Scientist: How does a small helical protein grip a surface where exposed aromatic rings, which are best shielded from water, lie among backbone groups and charges that need polar partners? That is the problem at this site on Naegleria profilin, an actin-binding protein.

The target sequence is: MATLPWTQWVQGALLAPSAASGVEAVLLIGKDGAMWGLAGNWNVSPTEAQSLAALLKGWTEQSAPISPTFAGSKFMGIRCDGTEFVCNGPNKTAAVGVVCPKTVVVAMGKLEQARTISAAIGKAVSAVNEYL

The starting minibinder, of 70 residues, is: NELTEEKKEKAEKELEAFFGSGMDETYINNMKKAIDALADMSDEEVEELKKTLPDPEKSQVKMIRDVLNQ

Folding the sequences together gives this model.
């Protein structure tokens, strides 16, 4: 499979500067479930990307936390606010997701670093917000 | 011409900044080719190109074109 069109962005903006943030893997999908980018040796499948998009259809701050599957592992939702969601994964991992106008950015790392992962997503997205 | 080349060099630097350190050389070269092609297109030609592209590529074309036009 050729490199997805936005993989270099997720690699350069989120994964490469990860020493301070704790980001270990990144997924970028469209709200229609299409994969835009994937980095960090994270084997998220197209089916898992489509399932995430389906879970987020009509999602608001009033919705229950979502529990998506990434790379064959179920992540259990712990909070959401209509723009961001946080899920606990196996082995004290977390997935933090941010919903953009056309896409969703998901970064995975250690649960204890979920807040710095969230901040890293916000910083990276702010530079290219109108294209995501 | 020299103005067009200055816009291309500026666009390359700004797009490299969005992508951070450790850029893939193949991706850099493809980005330079996209900048070259888009710099020479009219607005109408860009819109026709976008109609042929999936959403991820449409967003990249918009980003490059916006940077070229600033």
């Amino acid at each position: 499979m050729a490199t997805l069109p936005w993989t270099q962005w997720v690699q350069g903006a989120l994964l490469a500067p990860s020493a301070a943030s704790g980001v270990e893997a990144v997924l970028l999908i469209g709200k229609d479930g299409a994969m835009w980018g994937l980095a960090g040796n994270w084997n998220v499948s197209p089916t898992e990307a489509q399932s995430l998009a389906a879970l987020l259809k009509g999602w608001t701050e009033q919705s229950a936390p979502i529990s998506p599957t990434f790379a064959g592992s179920k992540f259990m939702g712990i909070r959401c606010d209509g723009t961001e969601f946080v899920c606990n994964g196996p082995n004290k991992t977390a997935a933090v997701g941010v919903v953009c106008p056309k896409t969703v950015v998901v970064a995975m790392g250690k649960l204890e670093q979920a807040r710095t992962i969230s901040a890293a997503i916000g910083k990276a997205v702010s530079a290219v917000n109108e294209y995501l | 011409n020299e103005l067009t080349e200055e816009k291309k060099e500026k666009a390359e630097k700004e797009l490299e900044a969005f992508f951070g350190s450790g850029m893939d050389e193949t991706y850099i070269n493809n980005m330079k080719k996209a900048i070259d092609a888009l710099a020479d297109m009219s607005d109408e030609e860009v819109e026709e190109l976008k109609k042929t592209l999936p959403d991820p590529e449409k967003s990249q074309v918009k980003m490059i074109r916006d940077v070229l036009n600033q």

Colleague: All structures and binding outcomes here are computed, not measured. At the start, the binder's fourth helix lies against the target's P5, W6, W36 and Y131, while the binder's F18, F19 and Y27 cover the target's V128, W9 and Q8.

Scientist: The first step combines F18S, F19L, S21K and D55E. Is that a stronger or a weaker candidate?

Colleague: Neither; it is predicted to be about equivalent, so we keep the start. S18 only grazes the target's V128, and L19 holds W9 but loses Q8, which the binder's M23 picks up. K21 remains peripheral. E55 replaces an awkward approach to the target's D32 with a salt bridge to K102. Gains and losses may cancel.

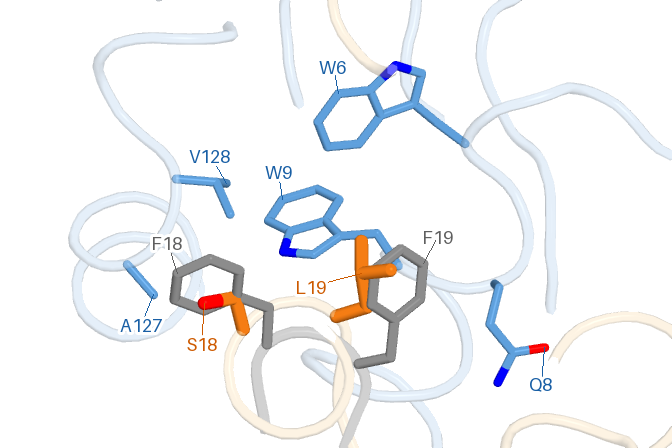
F19L and F18S near the target's Q8, W9 and V128, with old side chains gray, new ones orange and target residues blue. Each close-up shows one of several predicted models, with close polar atoms joined by dashes; the text goes by what most predictions agree on, which may be fewer bonds.

Scientist: Will the target be bound less tightly after G22T, Y27E, P56E and E57L?

Colleague: Yes, less tightly in the prediction, so these are dropped. The variant has no reliable placement, leaving only the old contacts to reason from. Y27 rests on the target's Q8 and E57 on P5, while P56 fits against P5 and W36. Replacing two rings with charged side chains could be costly, but no single change can be blamed.

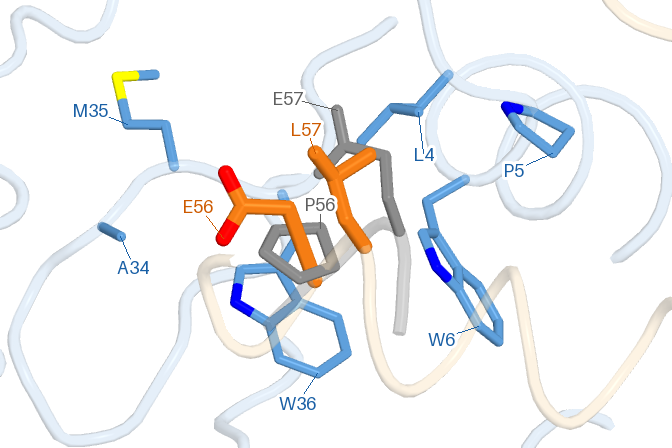
P56E and E57L beside the target's P5, W6 and W36.

Scientist: In what direction, if any, would Q60S move binding?

Colleague: Sharply downward, by prediction, and the start stays. Q60 hydrogen-bonds to the backbone of the target's P5 and lies against P5 and W6. Serine is presumably too short to do that here, though the variant's placement is too uncertain to tell.

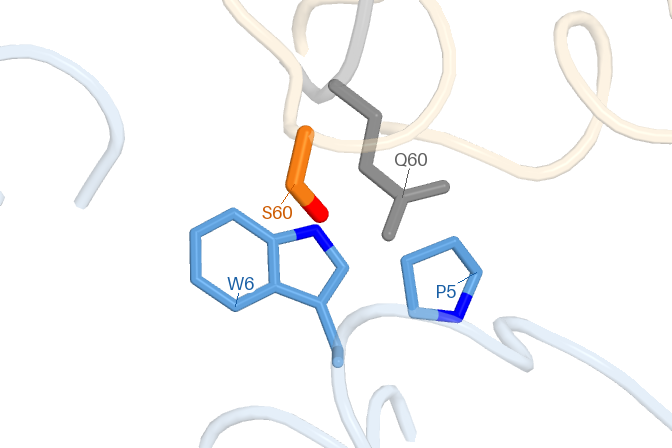
Q60S next to the target's P5 and W6.

Scientist: Take F19Y, Y27F, N30Q and L49Y together. Better, worse or a tie?

Colleague: Far better, as modelled, and this becomes the best design so far. The binder now engages the target's N-terminal tail. Y19 keeps Q8 and W9, adds L4 and makes a backbone hydrogen bond with A13. F27 extends from Q8 to L4 and P5. Positions 30 and 49, previously without steady contacts, join in: Q30 touches L4 and bonds to the T3 backbone, and Y49 both touches A2 and bonds to its backbone.

The binder's M31 also meets L4, and its A34 and L38 meet A2. Burying the tail seems to outweigh the contacts that the fourth helix loses with the target's P5 and K102, though the credit belongs to the four changes as a group.

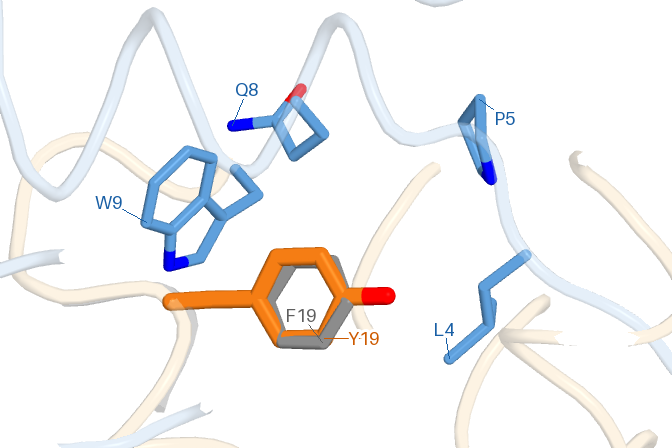
F19Y among the target's L4, P5, Q8 and W9.

Scientist: Is going back with F27Y alone likely to make the binder stickier?

Colleague: No, it is predicted to be less sticky, so F27 stays. Tyrosine keeps only the target's Q8, losing L4 and P5. The binder's Y19 and Q30 also let go of the tail, and the fourth helix regains its old contacts. I infer that the added hydroxyl is poorly suited to the nonpolar space around L4.

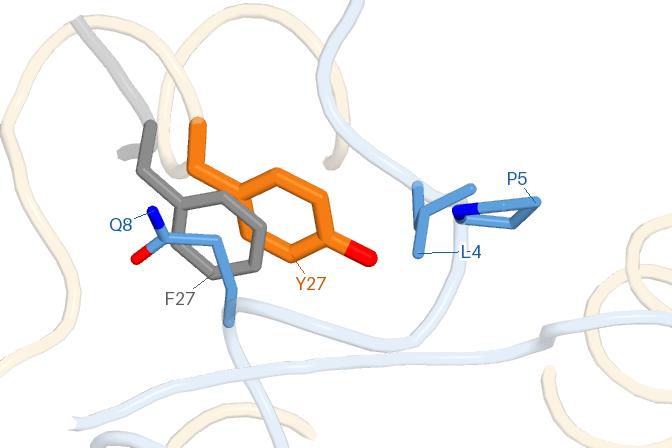
F27Y beside the target's L4, P5 and Q8.

Scientist: On this background, does Q60S give a stronger or a weaker candidate?

Colleague: Stronger, the prediction suggests, making it the best design so far. Here Q60 lies against the target's L4 and W6 but no longer has its hydrogen bond to P5, so there is probably less to lose. S60 stays against L4 and bonds to its backbone. The binder's L53 gains T3 and M63 gains W6, although some other contacts with T3 and V128 go. The same change can have opposite effects when its surroundings shift.

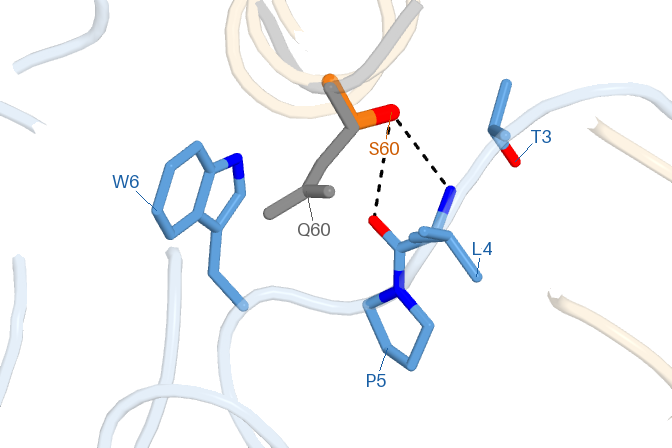
Q60S alongside the target's T3, L4, P5 and W6.

Scientist: Will the target be bound less tightly after S59A?

Colleague: No, about equally tightly in the model, and S59 is retained. Alanine gives up a hydrogen bond to the backbone of the target's Y131 but still sits against W6 and W36. A small side chain fitting by those rings may matter more than the hydroxyl.

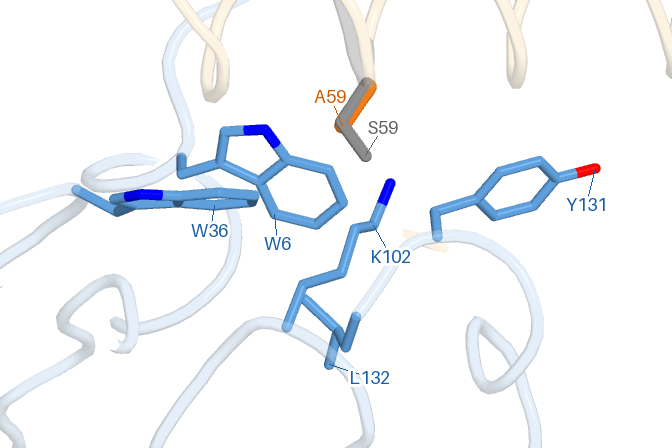
S59A near the target's W6, W36 and Y131.

Scientist: Which way would D66L move binding?

Colleague: Steeply downward, as computed, so it is discarded. D66 is close to the target's E130, a like charge, but it also touches Y131 and hydrogen-bonds to it. Leucine keeps the touch without the bond. The binder's F18 loses its backbone bond to W9 and M63 loses W6, while K62 gains a bond to the E130 backbone. The bond to Y131 appears to be worth more than relief from repulsion.

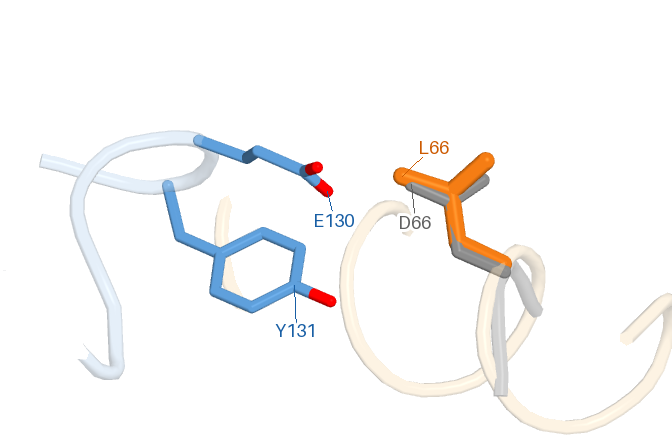
D66L by the target's E130 and Y131.

Scientist: How would you tag F27L, A37F, L38I and E57D: better, worse or tie?

Colleague: A predicted tie, and none is carried forward. L27 keeps the target's P5 and Q8 but loses L4, as does Q30, while the binder's L15 gains it. F37 makes fuller contact with A2, I38 keeps A2, and D57 keeps T3. The binder's Y19 and S59 add hydrogen bonds to the P5 backbone and K102. The tail remains in nonpolar surroundings, which may be why the combination is tolerated.

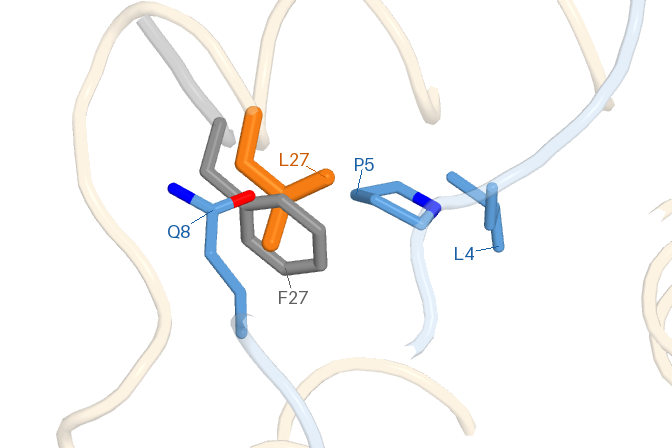
F27L against the target's L4, P5 and Q8.

Scientist: Is E12Q likely to make the binder stickier?

Colleague: Yes, it is predicted to be stickier, and it becomes the best design so far. Neither residue at binder position 12 has a steady contact with the target, and the only interface difference is that S59 loses its contact with W6. The contacts don't explain this gain.

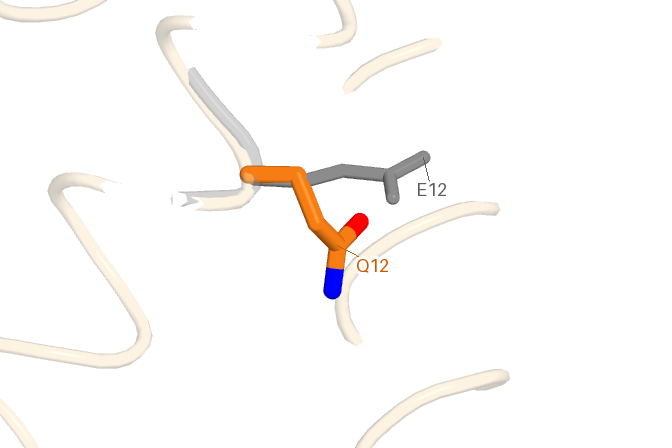
E12Q, with no target residue close enough to be drawn.

Scientist: Would L15W be a stronger or a weaker candidate?

Colleague: Much weaker, by prediction, so L15 stays. The leucine only brushes the target's L4, and the variant cannot be placed with any certainty. Tryptophan might crowd the tail or disturb the binder's own fold.

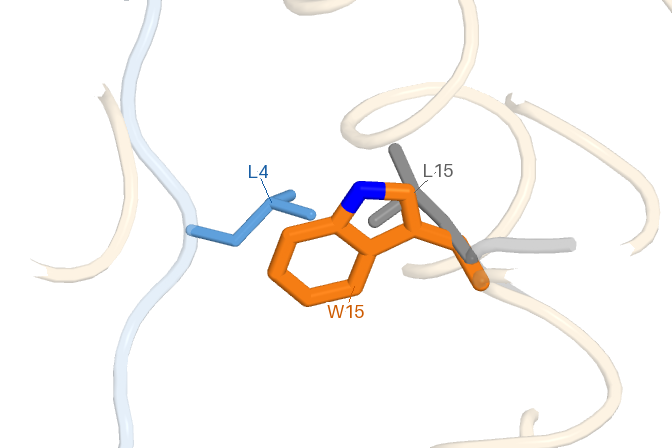
L15W near the target's L4.

Scientist: With Q12 in place, will S59A loosen binding?

Colleague: No, predicted binding is again about the same, and we keep serine. Alanine loses the bond to the target's Y131 backbone, keeps W36 and restores contact with W6, while the binder's M63 gains V128. Either small residue seems to serve.

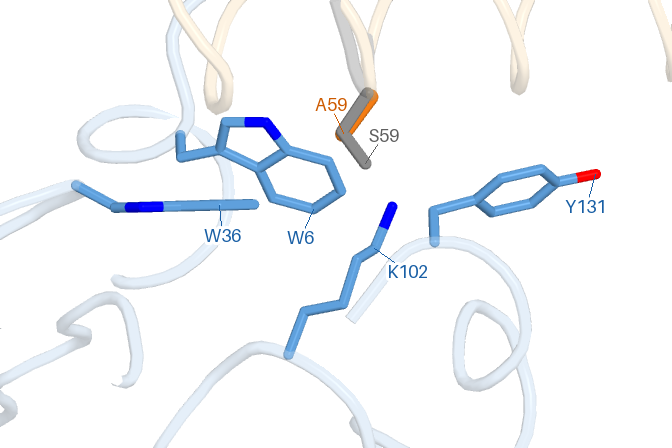
S59A beside the target's W6, W36 and Y131.

Scientist: In what direction would L38D move binding?

Colleague: Far downward in the model, so it is not kept. L38 gives the methyl group of the target's A2 a nonpolar neighbour. No dependable arrangement emerges with aspartate, but a carboxylate there would probably have to shed water without gaining a partner.

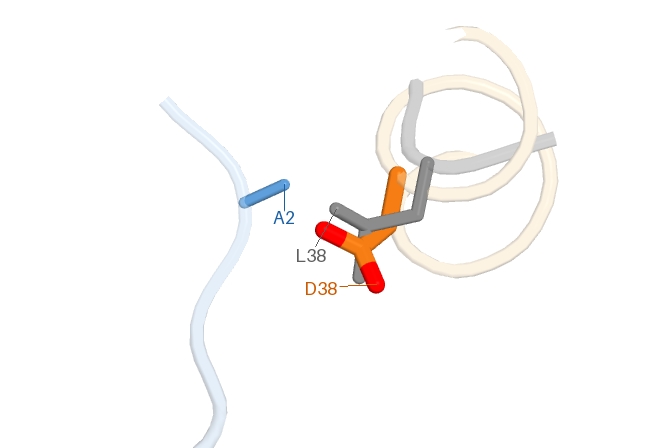
L38D by the target's A2, with the variant laid onto the earlier design's pose.

Scientist: Better, worse or a tie for L15N, L38F, D55S and S60V?

Colleague: Far worse, as predicted, and all four are dropped. The variant's placement is uncertain. Valine cannot supply the hydroxyl with which S60 can bond to the target's L4 backbone, asparagine puts a polar group near L4, and phenylalanine adds bulk by A2. Any of these might outweigh removing the like charge near the target's D32.

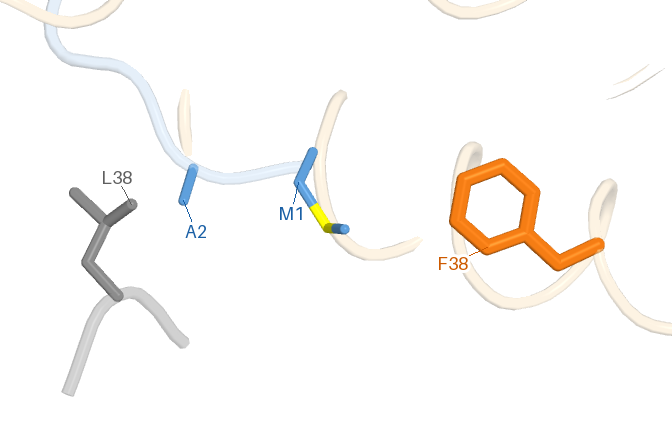
L38F near the target's M1 and A2, with the variant laid onto the earlier design's pose.

Scientist: Is F18L likely to make it stickier?

Colleague: No, the expected binding is about unchanged, so F18 remains. Leucine keeps the backbone hydrogen bond to the target's W9 and the contact with V128, and adds A127. This patch apparently does not require an aromatic ring.

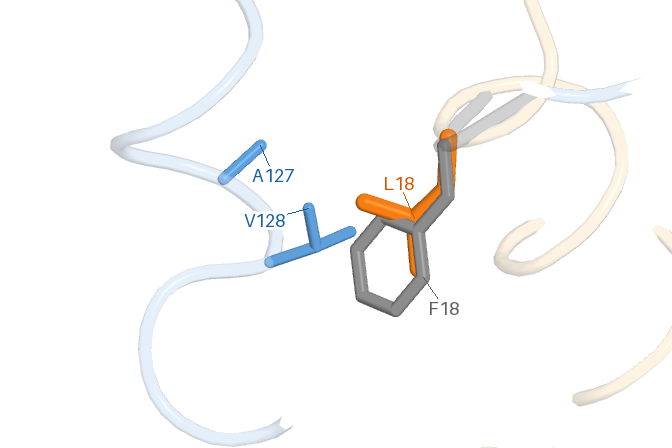
F18L against the target's A127 and V128.

Scientist: Does L38E make a stronger or a weaker candidate?

Colleague: A much weaker one in the prediction, again without a trustworthy placement, and L38 stays. Glutamate's extra length does not rescue what aspartate loses. That supports the inference that negative charge is a poor replacement for leucine beside the target's A2.

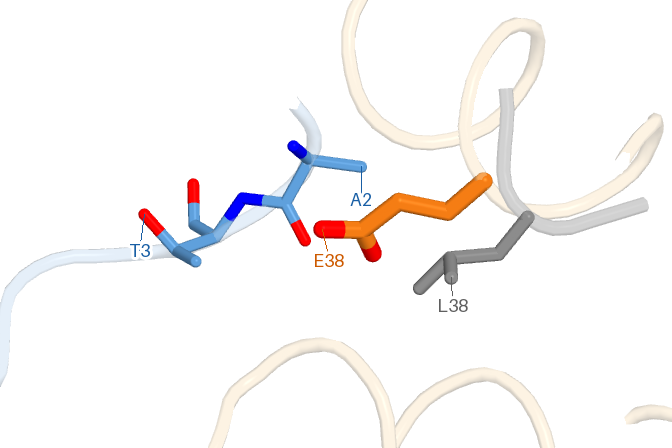
L38E near the target's A2 and T3, with the variant laid onto the earlier design's pose.

Scientist: Which design comes out best overall?

Colleague: The one carrying E12Q, F19Y, Y27F, N30Q, L49Y and Q60S. It is predicted to bind far better than the start, with a confidently modelled interface.

Its sequence is: NELTEEKKEKAQKELEAFYGSGMDETFINQMKKAIDALADMSDEEVEEYKKTLPDPEKSSVKMIRDVLNQ

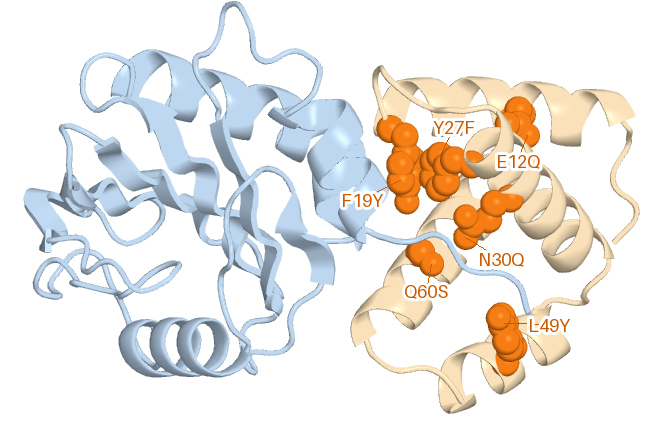
The whole final complex, with the target pale blue, the binder pale orange and side chains that differ from the start as orange spheres.

Scientist: So what does this target want from a binder?

Colleague: The predictions favor enclosing its N-terminal tail with nonpolar side chains while hydrogen-bonding to the tail's backbone. The binder's Y19, F27, Q30, M31 and I64 surround the target's L4, and its A34, L38 and Y49 cradle A2. Y49, S60 and Y19 bond to the backbone at A2, L4 and P5. Serine is favored at binder position 60 only once the tail is engaged.

Around the target's aromatic rings, the favored arrangement has binder P56 and a small residue at 59 by W36, M63 against W6 and Y131, and D66 hydrogen-bonding to Y131. Phenylalanine or leucine at 18 covers V128, and glutamine is preferred to glutamate at 12 for reasons that remain unclear. The predictions argue against an acid at binder position 38, tyrosine at 27, tryptophan at 15, and giving up the hydrogen bond at 66 to escape a nearby like charge.